Refining a minibinder against dTDP-4-dehydrorhamnose 3,5-epimerase

An isoleucine on a helix of dTDP-4-dehydrorhamnose 3,5-epimerase marked one end of the site studied here. The rest included aromatic residues on strands and polar groups in loops. The binder was a 75-residue minibinder. All structures and binding outcomes below came from computation, not from measurement.

Target sequence: MKVEKTLLNDVLIISPNVYGDDRGYFLESFNKNALAIHIGDYQFVQDNQSLSAKGVLRGLHFQNPPFDQGKLVRVIKGAVNDVVVDIRKDSSTYGKYFKIKLTESNFKMLWIPPGFAHGFETLEDNTIFAYKVTNDYNKSSEGAILWNDPTLNIEWETNKPTTSKKDDEAELFKDFNSQF

Starting binder sequence: GKTRKEKLIEALDKIGEQAAELLKEKGSDSWEYEARYDSLMESIEDLYEDGKLSEEEAEELYEKFEDLLERVKNR

Computed backbone of the complex, before any changes:
């Protein structure tokens, strides 16, 4: 697998090797020991999958310590712009974001360590988004930051995204007191 | 406890064991073996390029795992 650094400390682009012929392809979507070379030894405890229509936007989500989550995210079908925001107060990249296109055809994945808020916008109908997390869901630790926050100023491609009411009511970054 | 380098070597050893098992069960021309073999060799190279392994240490690990896989192939 190829591993590339990003402008956000500890966020990594992961590109698996793809083996194929006329019948199709094979890739290792997760190899714990190979990944640990780059990110350390995390225990991934749950895999999640979602289906979204074009224009659906979800985020920006995280869980607070001690239920903070690392995430390894990918697109099985379709395409998203995946967005992460550094919410670690002592980080040199606090309040900065990174955006990357993840598609079924580029096979790119993103490693998102604990301490980042995460969201995505859906670029194609019937997009299947899959990810692994390093900690269990915990409702009381859930947090969110407004996806169109004017301080973060994330450049989304979708002009009028389909969002949940909960995501539209998330906290502004200027008022946000990070627990990271 | 184990040092960072000892943990990295342990991870490489686990990948090597998995490659040996796939070589034995699936053969040298299977995609499963090829993926695990490439993962092993690329991990050693990445550690060398990141300065986590010396050139000598990387060469010793390549030789160690090639010898392991050759022994499995000849059994």
């Amino acid at each position: 697998m190829k591993v590339e650094k990003t402008l956000l400390n500890d966020v990594l682009i992961i590109s698996p090797n793809v083996y194929g012929d006329d019948r199709g392809y094979f890739l290792e979507s997760f190899n714990k020991n190979a990944l640990a070379i780059h990110i350390g030894d995390y225990q991934f405890v749950q895999d999640n999958q979602s289906l979204s229509a074009k224009g659906v936007l979800r985020g920006l989500h995280f869980q607070n310590p001690p239920f903070d989550q690392g995430k390894l995210v990918r697109v099985i079908k379709g395409a998203v712009n995946d967005v992460v925001v550094d919410i670690r107060k002592d980080s040199s990249t606090y309040g900065k974001y990174f955006k990357i296109k993840l598609t079924e055809s580029n096979f790119k994945m993103l490693w998102i360590p604990p301490g980042f808020a995460h969201g995505f916008e859906t670029l194609e109908d019937n997009t299947i988004f899959a990810y692994k997390v390093t900690n269990d869901y915990n409702k009381s630790s859930e947090g969110a930051i407004l996806w169109n926050d004017p301080t973060l100023n994330i450049e989304w491609e979708t002009n009028k995204p389909t969002t949940s009411k909960k995501d539209d009511e998330a906290e502004l970054f200027k008022d946000f007191n990070s627990q990271f | 406890g184990k040092t960072r380098k000892e943990k990295l070597i342990e991870a490489l050893d686990k990948i090597g064991e998995q490659a040996a098992e796939l070589l034995k069960e699936k053969g040298s021309d299977s995609w499963e073996y090829e993926a695990r073999y490439d993962s092993l060799m690329e991990s050693i190279e990445d550690l060398y390029e990141d300065g986590k392994l010396s050139e000598e240490e990387a060469e010793e690990l390549y030789e160690k795992f090639e010898d392991l896989l050759e022994r499995v192939k000849n059994r």

At the start, binder L8 and L12 on helix 1 and L47 on helix 2 gathered around target I37. Elsewhere on helix 2, W31 lay across the target's aromatic patch, while R36, D38, E42 and D46 made polar contacts. Each trial made replacements in the parent sequence, meaning the best binder up to that point.

Trial 1 made I15L+Q18E, best thought of as a predicted upgrade to binding. On helix 1, L15 kept the isoleucine's packing against target N33 and A34, and E18 hydrogen-bonded to N33, which the glutamine had only grazed. A carboxylate is a good acceptor for an asparagine amide, though neither replacement was tested alone. Both were carried forward.

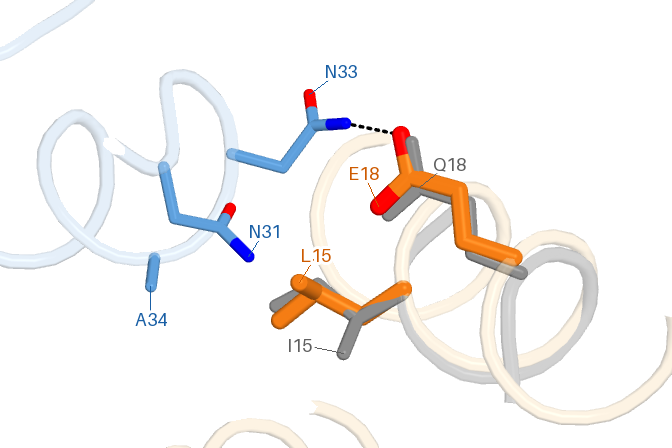
I15L+Q18E beside target N31, N33 and A34, with old side chains gray, new ones orange and target residues blue. In every panel, a dashed line is a polar contact in that particular model; the text follows the consensus of the predictions, so the two can differ.

Trial 2 was L12H+R36L, and its predicted effect on binding was strongly unfavorable. Binder L12 had rested on target I37, and R36 had formed a salt bridge with target E28. The variant could not be placed reliably, so the loss of a greasy contact and a charge pair was only a plausible explanation. The parent sequence stood.

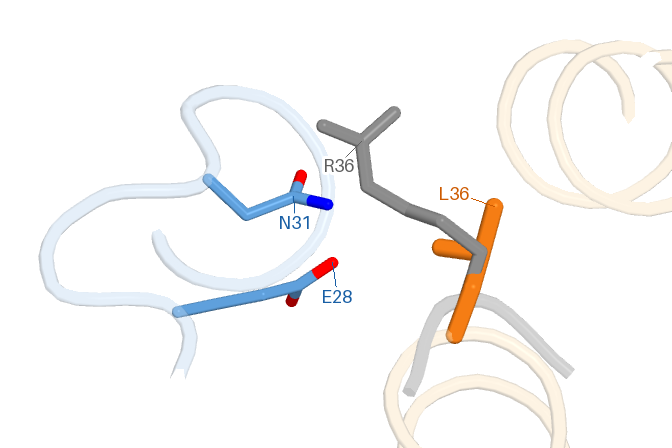
R36L near target E28 and N31.

In trial 3, E34Y+S43Q was computed to be highly unfavorable for binding. On helix 2, E34 had leaned on target Y19, and S43 had just reached target A34 and I37. The larger side chains may have crowded the interface, but no dependable model of the complex emerged to show it. Both were dropped.

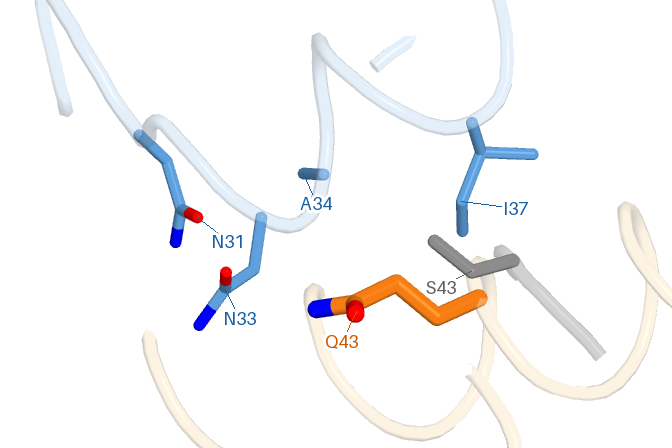
S43Q near target N31, N33, A34 and I37.

Trial 4 set D38Y against the parent sequence, and its predicted binding was inferior. Binder position 38 traded a hydrogen bond to target Y19 for packing, and binder D46 lost its hydrogen bond to target H38. An acceptor probably suited that tyrosine better than a second ring did, and D38 stayed.

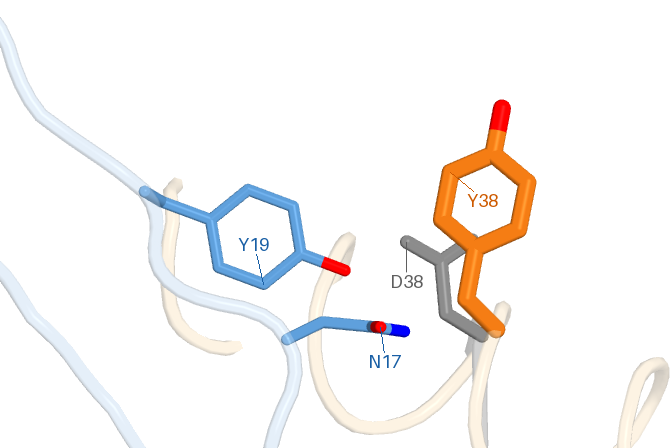
D38Y beside target N17 and Y19.

Trial 5 modified the binder through A11L+S39N+D46S, and its predicted affinity rose. Where alanine had hardly reached, L11 packed against target N33, A36 and I37. Binder N39 turned glancing contacts into hydrogen bonds with target E28 and the M1 backbone, plus packing on A34. Binder S46 gave up the hydrogen bond and packing with target H38, and binder A35 left target F26. The added reach at 11 and 39 presumably outweighed these losses, and all three replacements were kept.

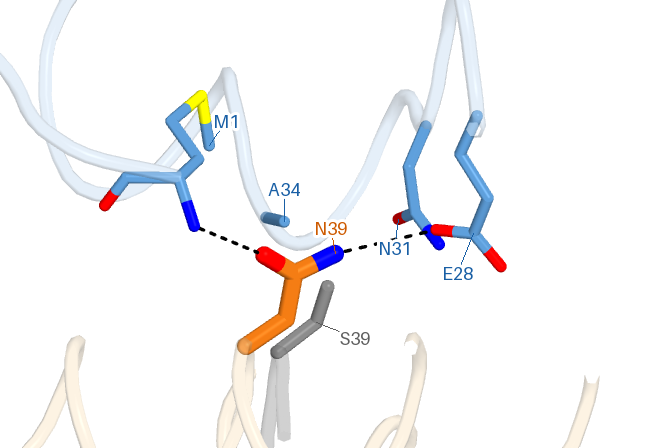
S39N among target M1, E28, N31 and A34.

Trial 6, L8M+W31M, amounted to a large downgrade in modelled binding. Binder W31 had covered target Y19, G20, D21, Y25 and F26, whereas M31 reached only Y19 and F26. Binder M8 scarcely met target I37, and binder E32 came off target F26. A thin, flexible chain probably could not stand in for the broad indole, although position 8 may have shared the blame. Neither was retained.

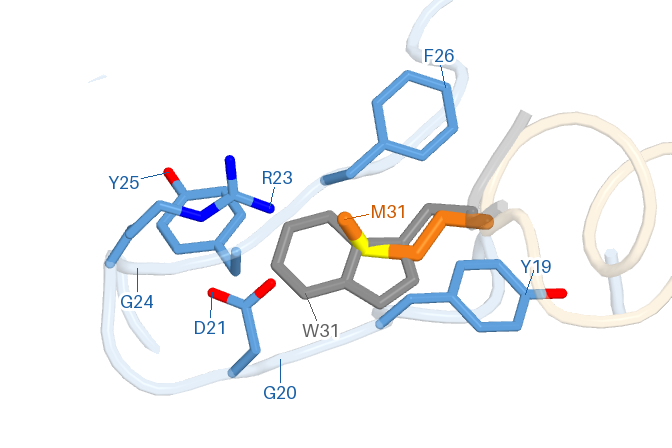
W31M against target Y19, G20, D21, Y25 and F26.

Trial 7 was R36Y+N39S+E42D, and its computed effect on binding was unfavorable. Binder Y36 still touched target E28 but could not form a salt bridge, and S39 lost both of the asparagine's hydrogen bonds. Binder D42 kept the bond to target N17 and exchanged the M1 backbone bond for a salt bridge with target K2. Depriving target E28 of its polar partners was a likely cost, and the set was discarded.

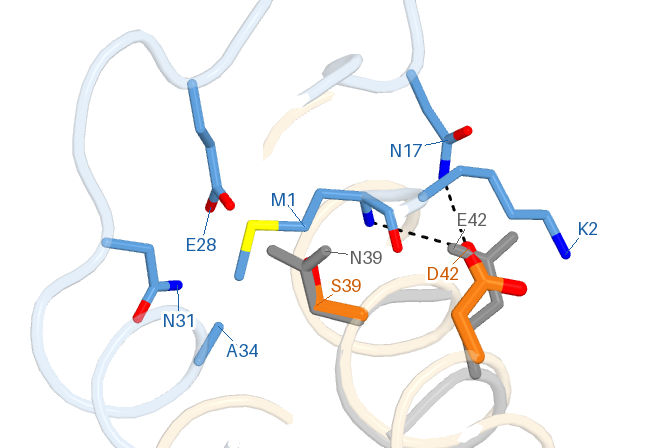
E42D and N39S near target M1, K2, N17 and E28.

In trial 8, L8Y+L11H+A35E was predicted to be very unfavorable for binding. The two binder leucines had lain against target I37, and binder A35 against target Y19 and E28. No trustworthy arrangement was found for the variant. Polar rings at a greasy patch, or an acid beside E28, could each have hurt. The parent sequence was unchanged.

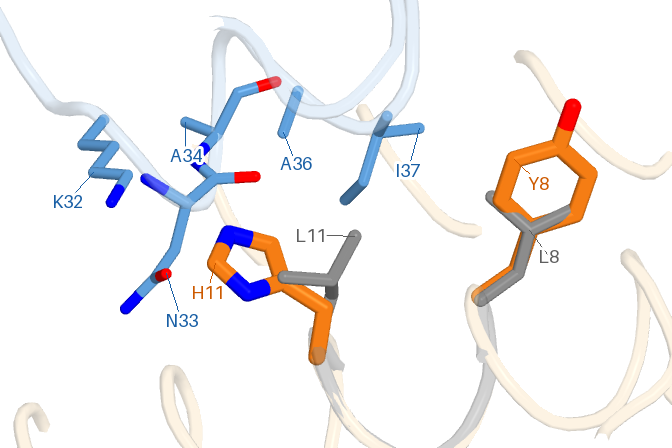
L11H and L8Y, laid onto the earlier design's pose, near target N33, A36 and I37.

Trial 9 compared L11V+A35D with the parent sequence, and its modelled binding was far inferior. Again the binder's placement was uncertain. Valine may have fallen short of the target helix that L11 reached, and aspartate may have been repelled by target E28. Since positions 11 and 35 again changed together, their effects could not be separated. Both replacements were rejected.

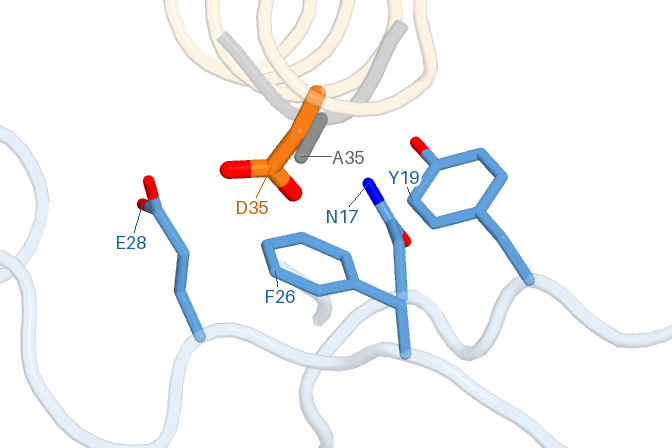
A35D near target N17, Y19, F26 and E28.

Trial 10 altered the binder through R36K, and its expected affinity rose. Lysine packed against target E28 and formed a salt bridge with it, just as arginine had. The contacts did not explain the gain, but K36 joined the parent sequence.

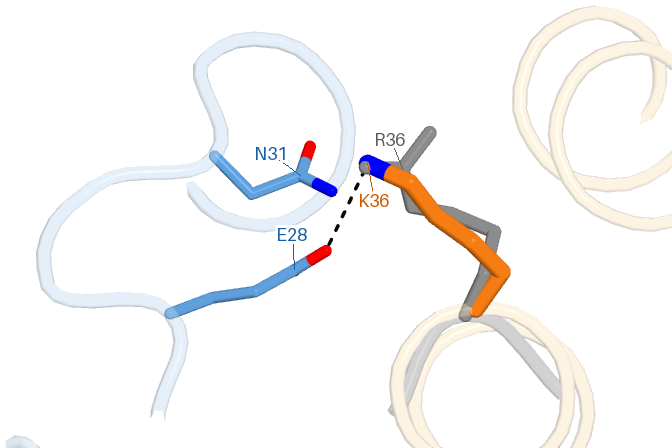
R36K beside target E28 and N31.

Trial 11, L22A, counted as a predicted upgrade to binding. Neither side chain at this helix 1 position touched the target consistently, so the effect was probably indirect, perhaps a shift in how the helices settled. Binder E18 gained a hydrogen bond to target N31, while binder N39 lost its bond to the target M1 backbone and E42 lost a salt bridge with target K2. A22 was carried forward.

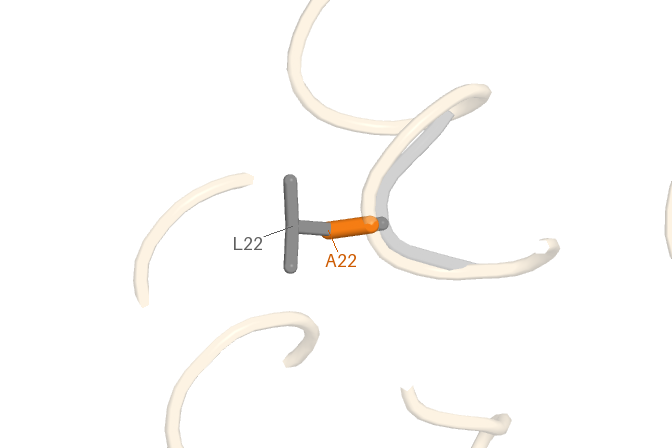
L22A, with no target residue close enough to be drawn.

Trial 12 was E34D, and its predicted effect on binding was about neutral. The shorter acid still lay against target Y19 and added a hydrogen bond to it involving the backbone. That extra bond brought no clear benefit, and binder E34 remained.

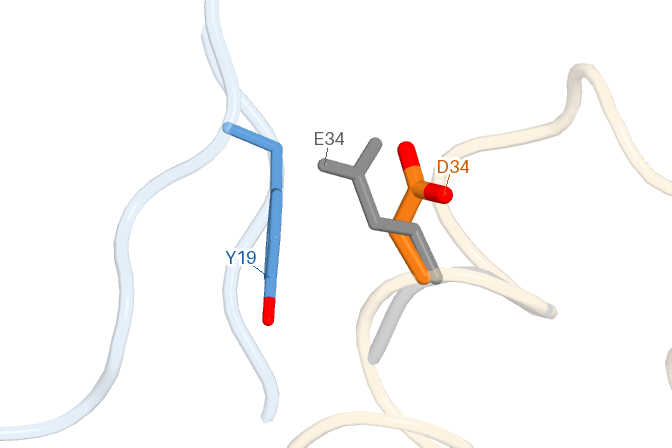
E34D beside target Y19.

In trial 13, E34K+N39S was computed to be unfavorable for binding. Binder K34 maintained the packing on target Y19, but S39 lost the hydrogen bond to target E28 and the packing on target A34. Binder S43 also slipped off target I37. Serine looked too short for position 39, though this pair alone could not establish that. Neither replacement was kept.

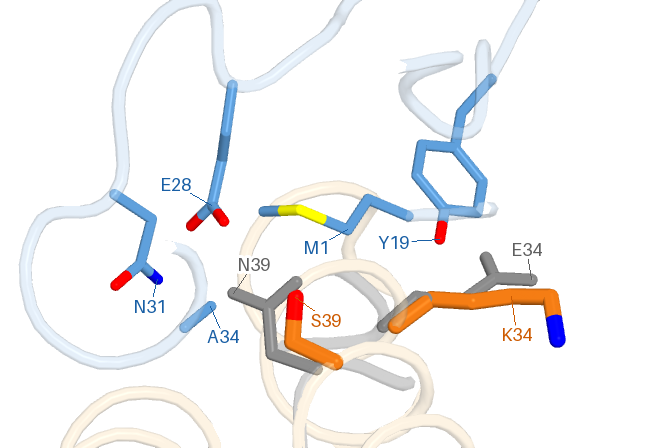
N39S and E34K near target Y19, E28, N31 and A34.

Trial 14 set L47W against the parent sequence, and its expected binding was inferior. Leucine on helix 2 had fitted against target I37, but tryptophan only brushed it, and binder L8 lost its contact there too. The ring was probably too bulky for this cluster, and L47 stayed.

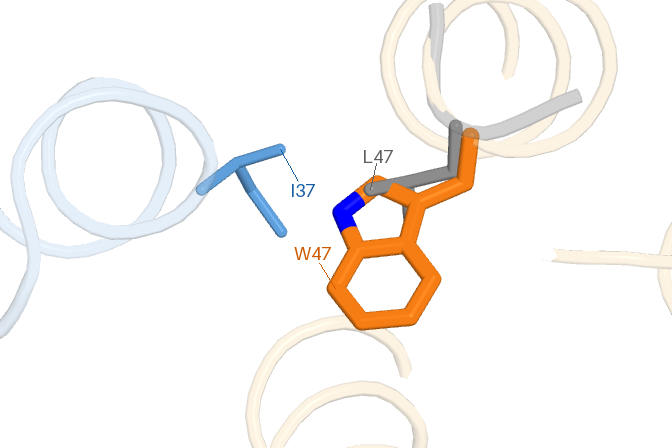
L47W beside target I37.

Trial 15 changed the binder through L12V+E42R, and its predicted affinity fell. The shorter V12 hardly reached target I37, and R42 lost the hydrogen bonds to target N17 and the M1 backbone. Binder D38 took over those partners but let go of target Y19, which gained a backbone hydrogen bond with binder E34. This suggested that the target's N-terminal corner preferred an acid. The pair was set aside.

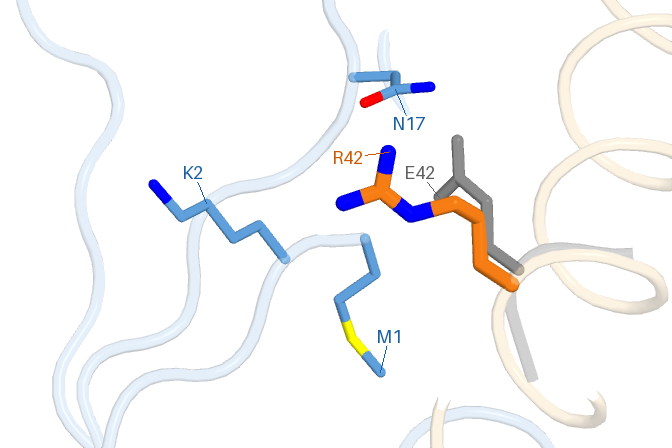
E42R near target M1, K2 and N17.

Trial 16, L8Y+L15S+D38F, was a large downgrade in computed binding. Binder Y8 only skimmed target I37, S15 lost the packing on target N33 and A34, and F38 had no side-chain acceptor for target Y19. A backbone hydrogen bond between binder E34 and that tyrosine apparently could not offset losses on both helices. None was carried forward.

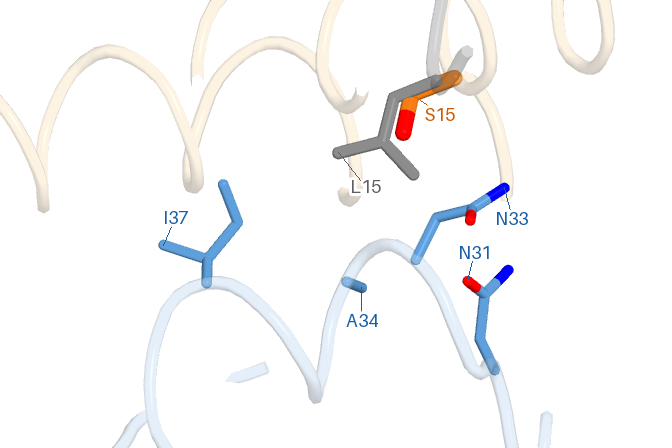
L15S near target N31, N33, A34 and I37.

Trial 17 was E34K alone, and its modelled effect on binding was roughly neutral. Lysine rested on target Y19 as glutamate had, so charge seemed to matter little here. This pointed to N39S as the likely cause of the decline in trial 13. The parent sequence kept E34.

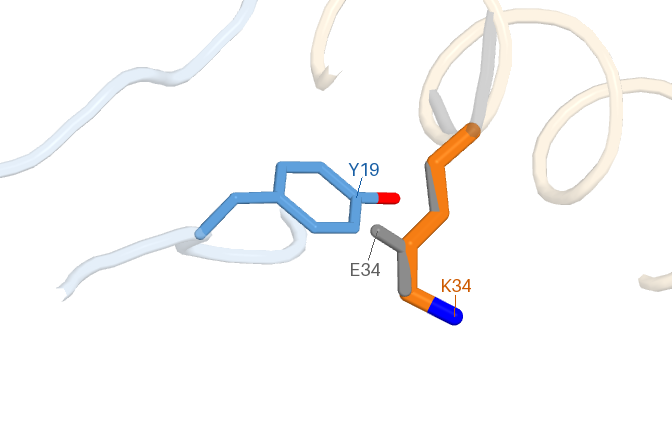
E34K beside target Y19.

In trial 18, L11R+D38L was predicted to be strongly unfavorable for binding. Binder R11 kept target A36 and I37 and gained a salt bridge with target D41, but left N33. Binder L38 touched target Y19 without a hydrogen bond, while binder L8 and E32 lost their packing on target I37 and F26, respectively. The new charge pair evidently did not compensate, and both replacements were dropped.

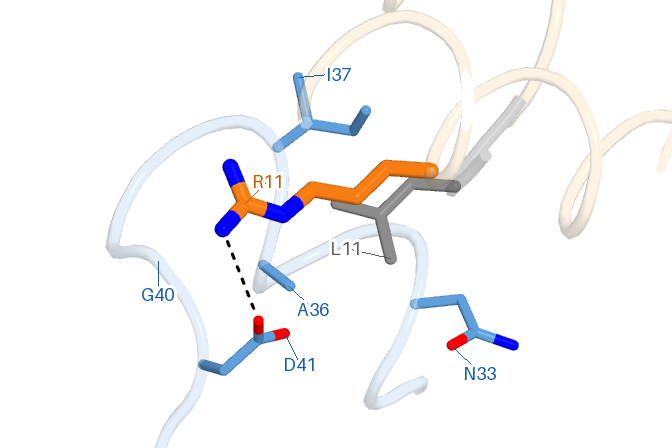
L11R near target N33, A36, I37 and D41.

The best design overall carried A11L+I15L+Q18E+L22A+R36K+S39N+D46S. It was predicted to bind far better than the starting design, and its interface was modelled with confidence.

Final binder sequence: GKTRKEKLIELLDKLGEEAAEALKEKGSDSWEYEAKYDNLMESIESLYEDGKLSEEEAEELYEKFEDLLERVKNR

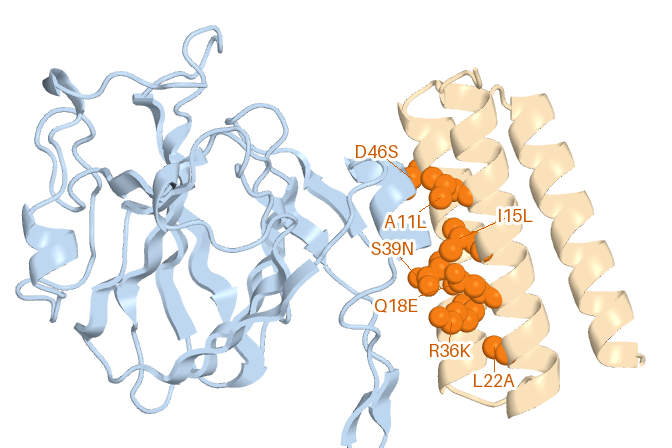
The whole final complex, with the target pale blue, the binder pale orange and side chains that differ from the start as orange spheres.

Taken together, the predictions favored leucines against the target helix, with binder positions 8, 11, 12 and 47 around target I37 and position 15 on target N33 and A34. They favored a broad aromatic side chain, binder W31, over target Y19, Y25 and F26. Around target E28, they favored a small residue at binder position 35, a positive charge at 36, preferably lysine, and asparagine at 39. Binder carboxylates supplied the other hydrogen bonds: E18 to target N31 and N33, D38 to target Y19, and E42 to target N17 and the M1 backbone. Binder position 34 tolerated either charge, and alanine was preferred to leucine at 22.

The predictions argued against rings, polar groups or shorter chains in the leucine cluster, acids at 35, serine at 39, and hydrophobic substitutes for the charged residues at 36 and 38. Much of that evidence came from combined replacements, so the firmest warnings were those tested alone, D38Y and L47W.